# Editing a nanobody against archaeal ribosomal protein eL14

The starting design is a 119-residue nanobody (VHH) set against eL14, a protein of the archaeal large ribosomal subunit.

Target sequence: MSAIEIGRVCVKTKGREAGKRCVVVDIIDKNFVIASGPKELTGIKRRRVNINHLEPTEEKINIKRNTTDEEIRELLEKEEKKT

Starting design: QVQLVESGGGLVQAGGSLRLSCGASGTPYGPLRMGWYRQASGKQRELVASITLSGNTDYADSVKGRFTISRDNAKNTVYLQMNSLKPEDTAVYYCKARSFAGRPATDYWGQGTQVTVSS

Here is the predicted structure of the unmutated complex.
Amino acid sequence: MSAIEIGRVCVKTKGREAGKRCVVVDIIDKNFVIASGPKELTGIKRRRVNINHLEPTEEKINIKRNTTDEEIRELLEKEEKKT
Amino acid sequence: QVQLVESGGGLVQAGGSLRLSCGASGTPYGPLRMGWYRQASGKQRELVASITLSGNTDYADSVKGRFTISRDNAKNTVYLQMNSLKPEDTAVYYCKARSFAGRPATDYWGQGTQVTVSS
Repeated sequence: MSAIEIGRVCVKTKGREAGKRCVVVDIIDKNFVIASGPKELTGIKRRRVNINHLEPTEEKINIKRNTTDEEIRELLEKEEKKT
Repeated sequence: QVQLVESGGGLVQAGGSLRLSCGASGTPYGPLRMGWYRQASGKQRELVASITLSGNTDYADSVKGRFTISRDNAKNTVYLQMNSLKPEDTAVYYCKARSFAGRPATDYWGQGTQVTVSS
């Protein structure tokens, strides 16, 4: 199954943002990551998130640690394009 | 849920112009991509134009130079300016938006607006 790793698209499972998608942008430790929606796309601001509150999806984008929200948005737009 | 409402269709003579609008409601977040598709009677739905949140556009070859897509990200509204219309442009025009926010990423479609170009 899909792992929680840099570039993984996940779904928040707790809190007001439950059901919203975000991208893992950094791994802090075994319990926490940094994730971003980005805010313009999902409402989830770049912030620390408990790994147990994330459900990984099969979708992953190829990014480096701490890639900017603008770059993430551009990559997501490219991955979503269909003709 | 996200709802798309098209407007601006109608009957126009060949060589004329129309401007279609499509507003996305039910989400505070910008759709990753918005666009227009059309379906003529007896044919499959085809892409006419699309535009991303960043402003990158794509057009069908048959409309390049005549149609212009734009979007207002503050209103989550997409527009299609259709100039030099031809009878072949007659179709139902559908707005589409792709949201990244929910599980899963979801395509939303409008109800369609008829465009009829008479000779």

Residues are numbered sequentially along each chain, not by an antibody scheme. All structures and binding outcomes here are computed predictions, not experimental measurements.

The binder's CDR1 lies against a short target helix containing Glu40, Leu41 and Thr42, and reaches the C-terminal helix that carries Arg73, Leu76, Glu77 and Glu80. CDR2 gathers around target Glu77. CDR3 extends over the strands bearing target Val9, Val11, Arg21 and Val23, with its Phe100 also touching both helices.

Each mutant is made from, and compared with, the best design so far, called the parent sequence.

## Ser54→Tyr, Gly102→Asn and Arg103→Ile

This mutant is predicted to bind less strongly than the parent sequence. In the parent, Ser54 hydrogen-bonds to target Glu77 through both side chain and backbone, Gly102 grazes target Gly19 and Arg21, and Arg103 rests on target Val11 while forming a salt bridge with Glu55. The mutant cannot be placed reliably. Losing polar contacts is a plausible cause, but no single edit can be blamed.

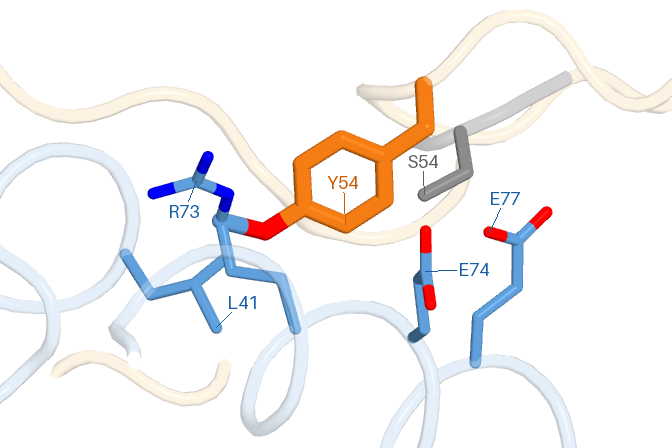
Ser54→Tyr, with the old side chain in gray, the new one in orange, and target Leu41, Arg73, Glu74 and Glu77 in blue. In every panel, a dashed line is a polar contact in that particular model; some don't hold up in repeat predictions, and the text doesn't count them.

## Arg33→Lys, Asp58→Pro and Ala101→Val

Following these edits, the modelled complex shows impaired binding. The parent's Arg33 hydrogen-bonds to the backbone of target Glu77 and leans on Lys81, which binder Asp58 only brushes. Binder Ala101 pairs backbone to backbone with target Arg21 and touches Thr42. No dependable pose emerges, so the shorter lysine, the rigid proline and the branched valine all remain suspects.

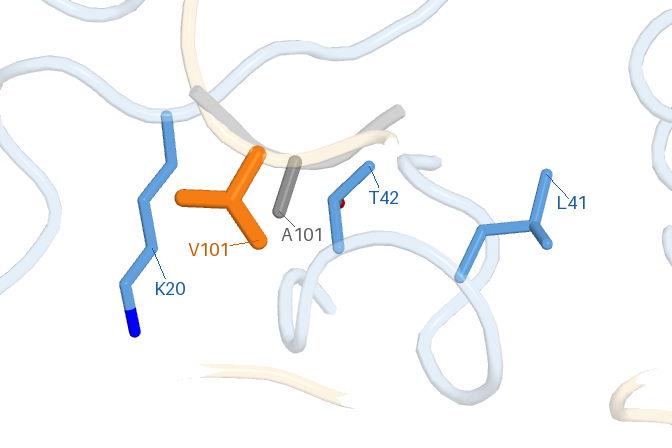
Ala101→Val beside target Lys20, Leu41 and Thr42.

## Thr52→Val

If Thr52→Val is introduced, the predicted verdict is essentially no change, and the parent sequence stays. Valine has nearly the shape of threonine, with a methyl in place of the hydroxyl. It still lies against target Glu77 but gives up the hydrogen bond to it, which suggests that this particular bond adds little.

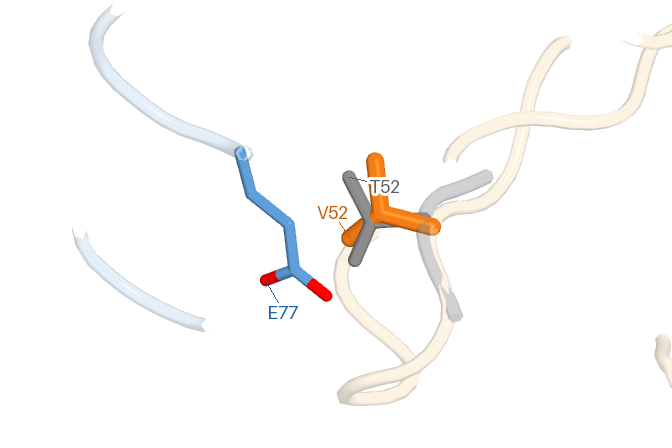
Thr52→Val next to target Glu77.

## Tyr29→Lys, Leu32→Met and Arg33→Gly

With these CDR1 edits in the binder, binding is expected to weaken. The parent's Tyr29 covers target Leu41, Thr42 and Gly43, its Leu32 sits among target Leu41, Leu76, Glu77 and Glu80, and its Arg33 holds the C-terminal helix. The edits add a charge, swap a branched side chain for a flexible one and remove the arginine altogether. The mutant's position is uncertain, and their effects cannot be separated.

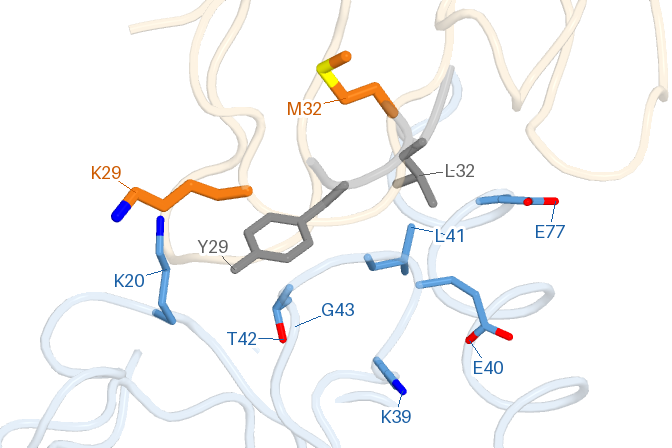
Tyr29→Lys and Leu32→Met overlaid on the parent's pose, near target Glu40, Leu41, Thr42, Gly43 and Glu77.

## Arg98→Glu

According to the structural model, Arg98→Glu decreases binding. Arg98, in CDR3, lies against target Glu80 and forms a salt bridge with it. The mutant has no trustworthy pose, but the likely explanation is that a carboxylate facing another carboxylate turns attraction into repulsion.

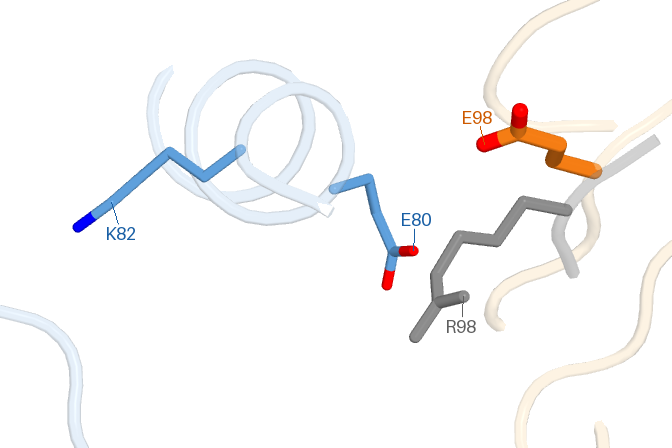
Arg98→Glu with target Glu80 and Lys82.

## Phe100→Leu

In the prediction, this mutant seems to bind about as strongly as the parent sequence, and it is not adopted. Phe100 touches target Val9, Arg21, Val23, Leu41, Thr42 and Leu76, and its backbone hydrogen-bonds to Arg21. Leucine keeps only the Leu76 contact. Binder Ala101 also leaves target Thr42, while binder Arg103 trades its salt bridge with target Glu55 for contact with Thr57. The contacts do not explain why so much loss costs so little.

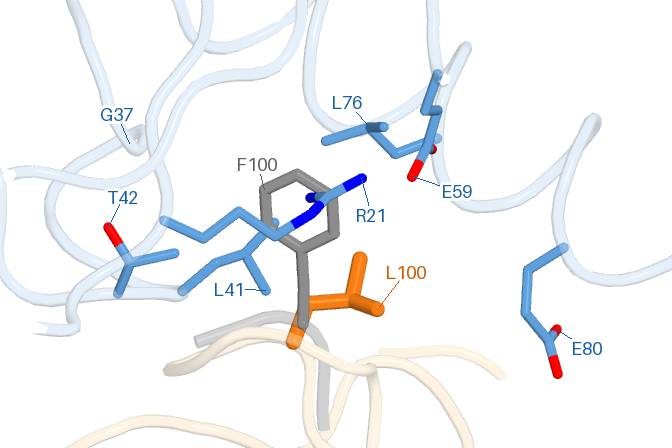
Phe100→Leu among target Arg21, Leu41, Thr42 and Leu76.

## Tyr29→Gln, Arg103→Pro and Ala105→Pro

After these edits, the complex shows improved predicted binding, and the mutant becomes the parent sequence. Gln29 keeps the tyrosine's contacts with target Leu41, Thr42 and Gly43 and adds Glu40. Pro103 stays on target Val11 without the salt bridge to Glu55, and Pro105 settles against target Arg21, which alanine scarcely reached. Prolines restrict the backbone and may hold CDR3 in a suitable shape, though this mutant alone cannot assign the credit.

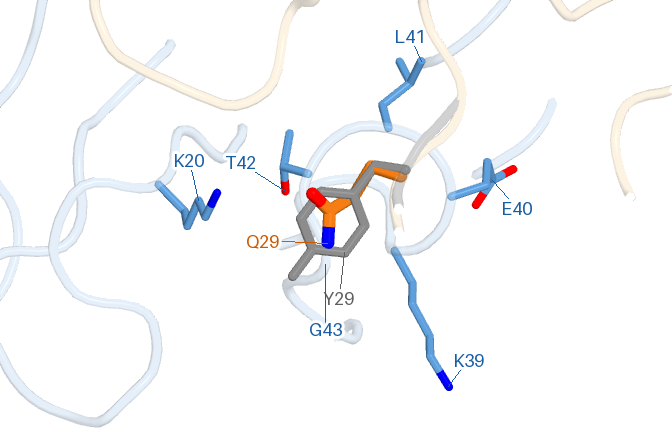
Tyr29→Gln beside target Glu40, Leu41, Thr42 and Gly43.

## Gln29→Tyr

If tyrosine is restored at position 29, the computed verdict is about the same binding, so Gln29 stays. The ring again covers target Leu41, Thr42 and Gly43 and misses Glu40. Since this reversal costs nothing evident, the preceding gain probably comes from one or both prolines.

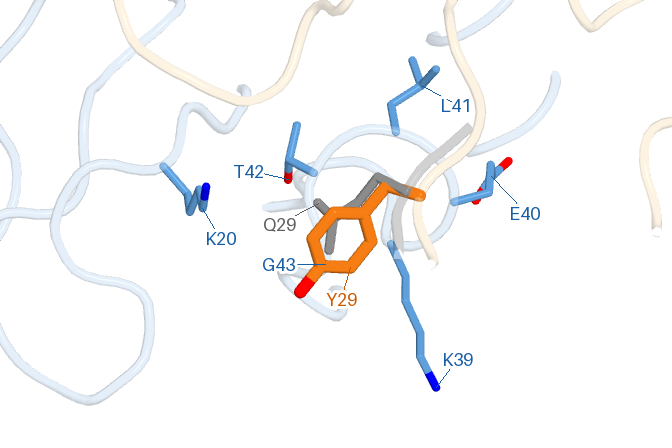
Gln29→Tyr beside target Glu40, Leu41, Thr42 and Gly43.

## Ser54→Tyr

If Ser54→Tyr is introduced alone, binding is predicted to weaken sharply. In the current parent sequence, Ser54 hydrogen-bonds to target Arg73 and Glu77, and its backbone also bonds to Glu77. The mutant finds no convincing placement. Tyrosine has a hydroxyl too, but carries it at the end of a large ring, probably too far out to replace serine so close to the helix.

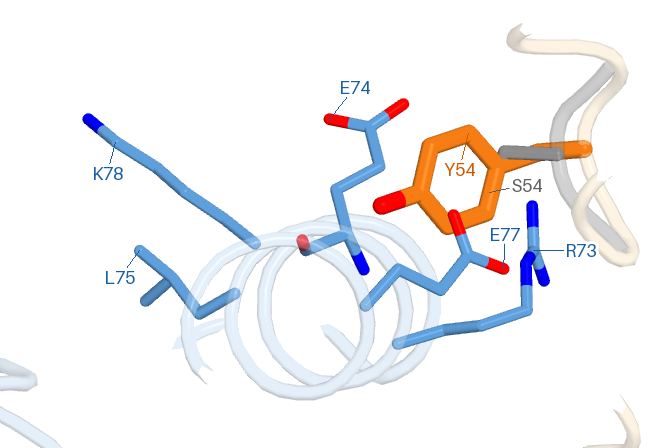
Ser54→Tyr overlaid on the parent's pose, with target Arg73, Glu74, Glu77 and Lys78.

## Leu32→Trp, Leu53→Asn and Ser54→Asp

The model indicates that these edits greatly decrease binding. The parent's Leu32 spans both target helices, and its Leu53 lies on target Glu40, Leu41 and Arg73 with a backbone hydrogen bond to Glu77. Bulk at position 32, polarity at 53 and a negative charge in place of the hydrogen-bonding Ser54 could each disturb this region. The mutant yields no reliable pose to distinguish them.

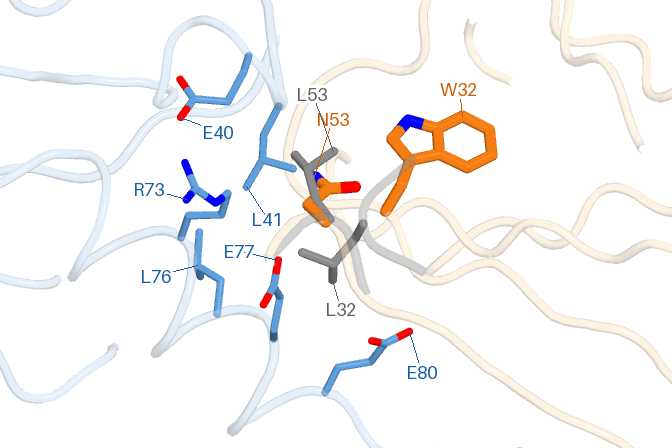
Leu32→Trp and Leu53→Asn overlaid on the parent's pose, near target Glu40, Leu41, Arg73, Leu76 and Glu77.

## Ser54→Asp

The Ser54→Asp mutant is computed to bind far less strongly than the parent sequence. Its arrangement on the target is unresolved. Serine can donate a hydrogen bond to target Glu77, whereas a charged aspartate side chain cannot and would probably repel it, despite target Arg73 nearby. This edit alone could account for the preceding result, although that does not clear the other two.

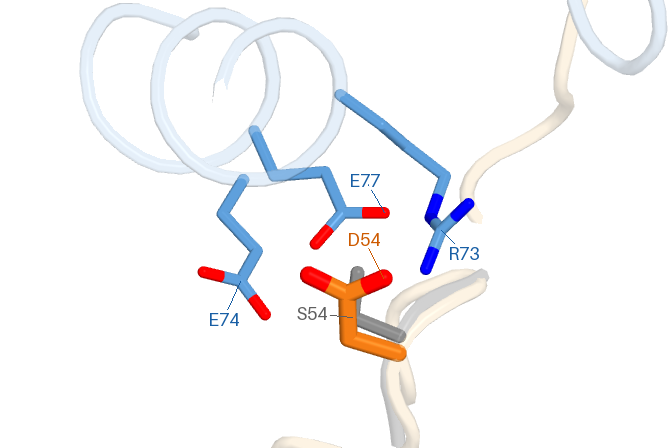
Ser54→Asp overlaid on the parent's pose, with target Arg73, Glu74 and Glu77.

## Leu53→Gly, Ser54→Ala and Gly102→Ser

Following these edits, the modelled complex shows severely impaired binding. Glycine removes the side chain that meets target Glu40, Leu41 and Arg73, and alanine removes the hydroxyl that bonds to Arg73 and Glu77. Binder position 102 had only glancing contact with target Gly19 and Arg21. The CDR2 losses look the likelier cause, but the edits come together and no clear pose results.

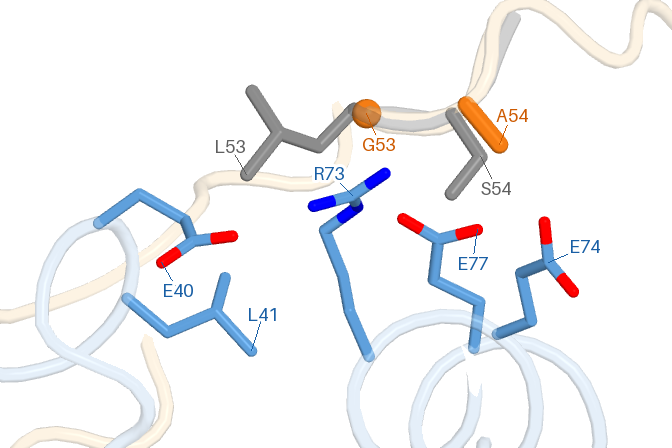
Ser54→Ala and Leu53→Gly overlaid on the parent's pose, near target Glu40, Leu41, Arg73 and Glu77.

## Leu53→Arg

For Leu53→Arg, the predicted verdict is a large impairment. Arginine might seem a partner for target Glu40, but the leucine it replaces also lies against target Leu41 and Arg73. A long, positive side chain plausibly fits that nonpolar contact poorly and repels Arg73. The mutant's own contacts cannot be read with confidence.

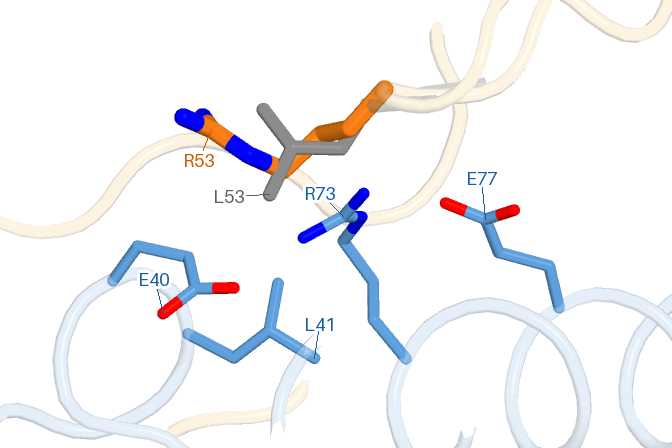
Leu53→Arg with target Glu40, Leu41, Arg73 and Glu77.

## Asp58→His

If Asp58→His is introduced into the binder, binding is expected to weaken. Asp58, in CDR2, only skims target Lys82, and histidine makes no lasting contact with the target. Direct contacts explain little here, though the acid may offer a longer-range attraction to the lysines at the target's C-terminus.

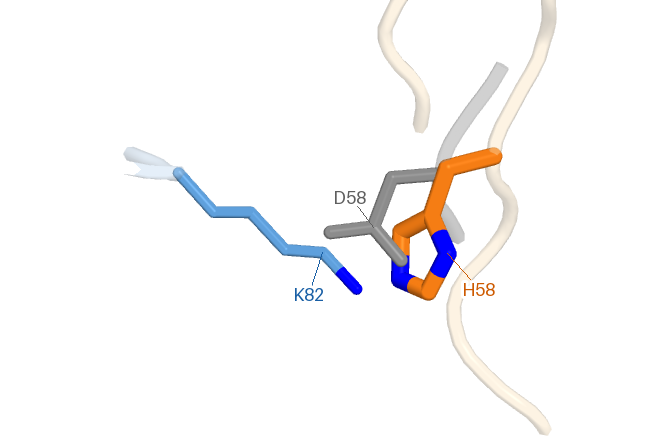
Asp58→His near target Lys82.

## Arg98→Tyr

According to the model, Arg98→Tyr increases binding, and it is carried into the parent sequence. Tyrosine gives up the salt bridge with target Glu80 but still lies against that residue, and it hydrogen-bonds to target Arg21. A positive charge is evidently not required here.

The surroundings shift as well. Binder Arg33 gains contact with target Lys81, binder Phe100 with target Val23, and the backbone of binder Gly102 bonds to target Arg21. Meanwhile binder Gly30 loses its backbone bond to target Glu40, and binder Leu32 and Leu53 leave target Glu80 and Leu41, respectively. The gain may reflect a closer fit of CDR3 to the strands.

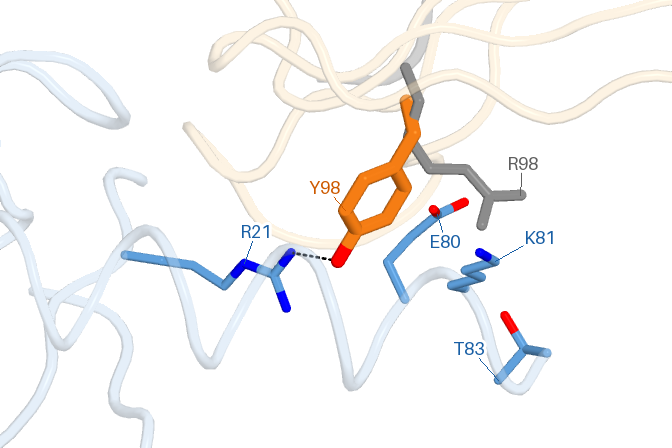
Arg98→Tyr with target Arg21, Glu80, Lys81 and Thr83.

## Leu32→Ser

This mutant is predicted to bind much less strongly than the parent sequence. Leu32 joins the two target helices by touching Leu41 on one and Leu76 and Glu77 on the other. With serine, the binder has no well-defined position. A small polar side chain probably cannot fill the hydrophobic space between the target's leucines.

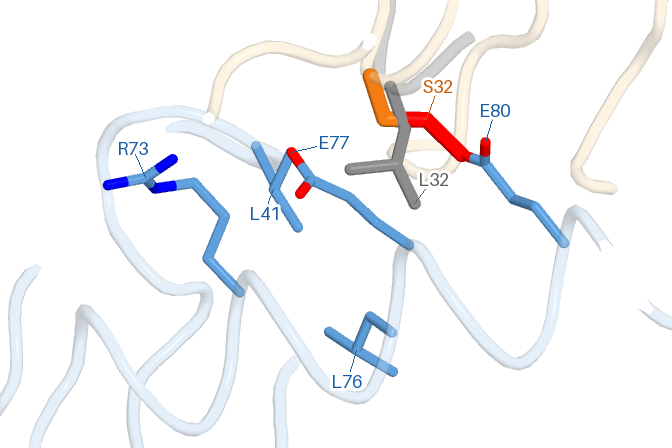
Leu32→Ser among target Leu41, Arg73, Leu76, Glu77 and Glu80.

## Phe100→Trp

Following Phe100→Trp, the complex shows greatly improved predicted binding, and this mutant becomes the parent sequence. Tryptophan keeps the contacts with target Val9, Arg21, Leu41, Thr42 and Leu76 and the backbone bond to Arg21, but not the contact with Val23.

Elsewhere, binder Gln29 hydrogen-bonds to the backbone of target Thr42, and binder Gly30 and Leu53 regain backbone bonds to target Glu40 and Glu77, respectively. Binder Gln29 leaves target Glu40, binder Arg33 leaves target Lys81, and binder Gly102 loses its bond to target Arg21. The larger ring may fill this largely nonpolar site better and reseat the neighbouring loops. That is tentative, because it gains no new partners and the smaller leucine earlier matched phenylalanine.

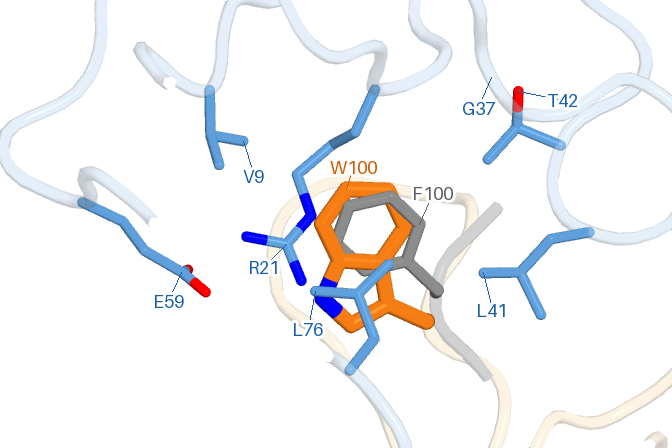
Phe100→Trp among target Val9, Arg21, Leu41, Thr42 and Leu76.

## Leu53→Asp, Tyr98→Ala and Pro105→Ala

If these edits are introduced, the computed verdict is much weaker binding, and the parent sequence stands. Aspartate puts a negative charge where Leu53 rests on target Glu40 and Arg73. The alanines remove the ring of Tyr98 from target Glu80 and that of Pro105 from target Arg21. No credible pose is found, and any of the edits could contribute.

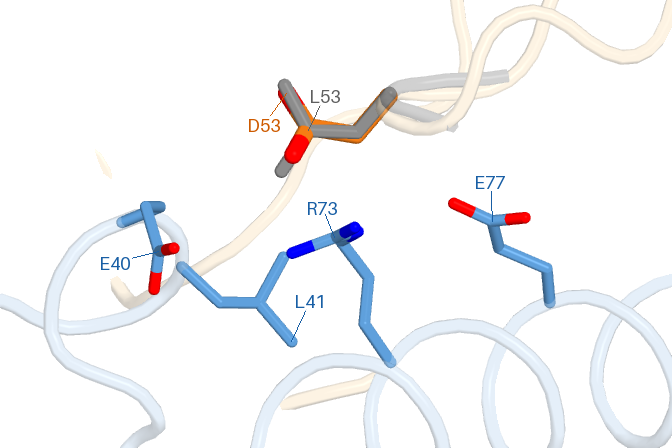
Leu53→Asp overlaid on the parent's pose, with target Glu40, Leu41, Arg73 and Glu77.

## The resulting design

The best design carries Tyr29→Gln, Arg98→Tyr, Phe100→Trp, Arg103→Pro and Ala105→Pro. It is predicted to bind far better than the starting design, and its interface is modelled with confidence.

Final sequence: QVQLVESGGGLVQAGGSLRLSCGASGTPQGPLRMGWYRQASGKQRELVASITLSGNTDYADSVKGRFTISRDNAKNTVYLQMNSLKPEDTAVYYCKAYSWAGPPPTDYWGQGTQVTVSS

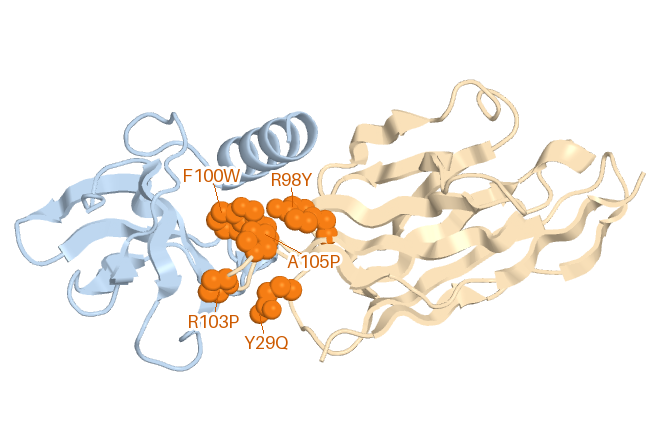
The whole final complex, with the target in pale blue, the binder in pale orange, and side chains that differ from the start as orange spheres.

## What this target wants from a binder

The predictions favor hydrophobic side chains around target Leu41 and Leu76. Tryptophan at binder position 100 gives the largest predicted gain, and leucines at 32 and 53 are worth keeping. Against target Arg73 and Glu77, they favor a small hydrogen-bond donor, serine, at binder position 54.

In the rest of CDR3, they favor tyrosine at 98 beside target Glu80, and prolines at 103 and 105 over target Val11 and Arg21, although the prolines' separate contributions are unknown. Aspartate is preferred to histidine at binder position 58, and forms a salt bridge with target Lys81 in the final model. Binder positions 29 and 52 are more forgiving, accepting glutamine or tyrosine and threonine or valine, respectively.

The predictions argue against serine at binder position 32, arginine at 53, a bulky or acidic residue at 54, and an acid at 98. Although this face of the target is rich in charges, the modelled gains come with uncharged side chains that fit against it.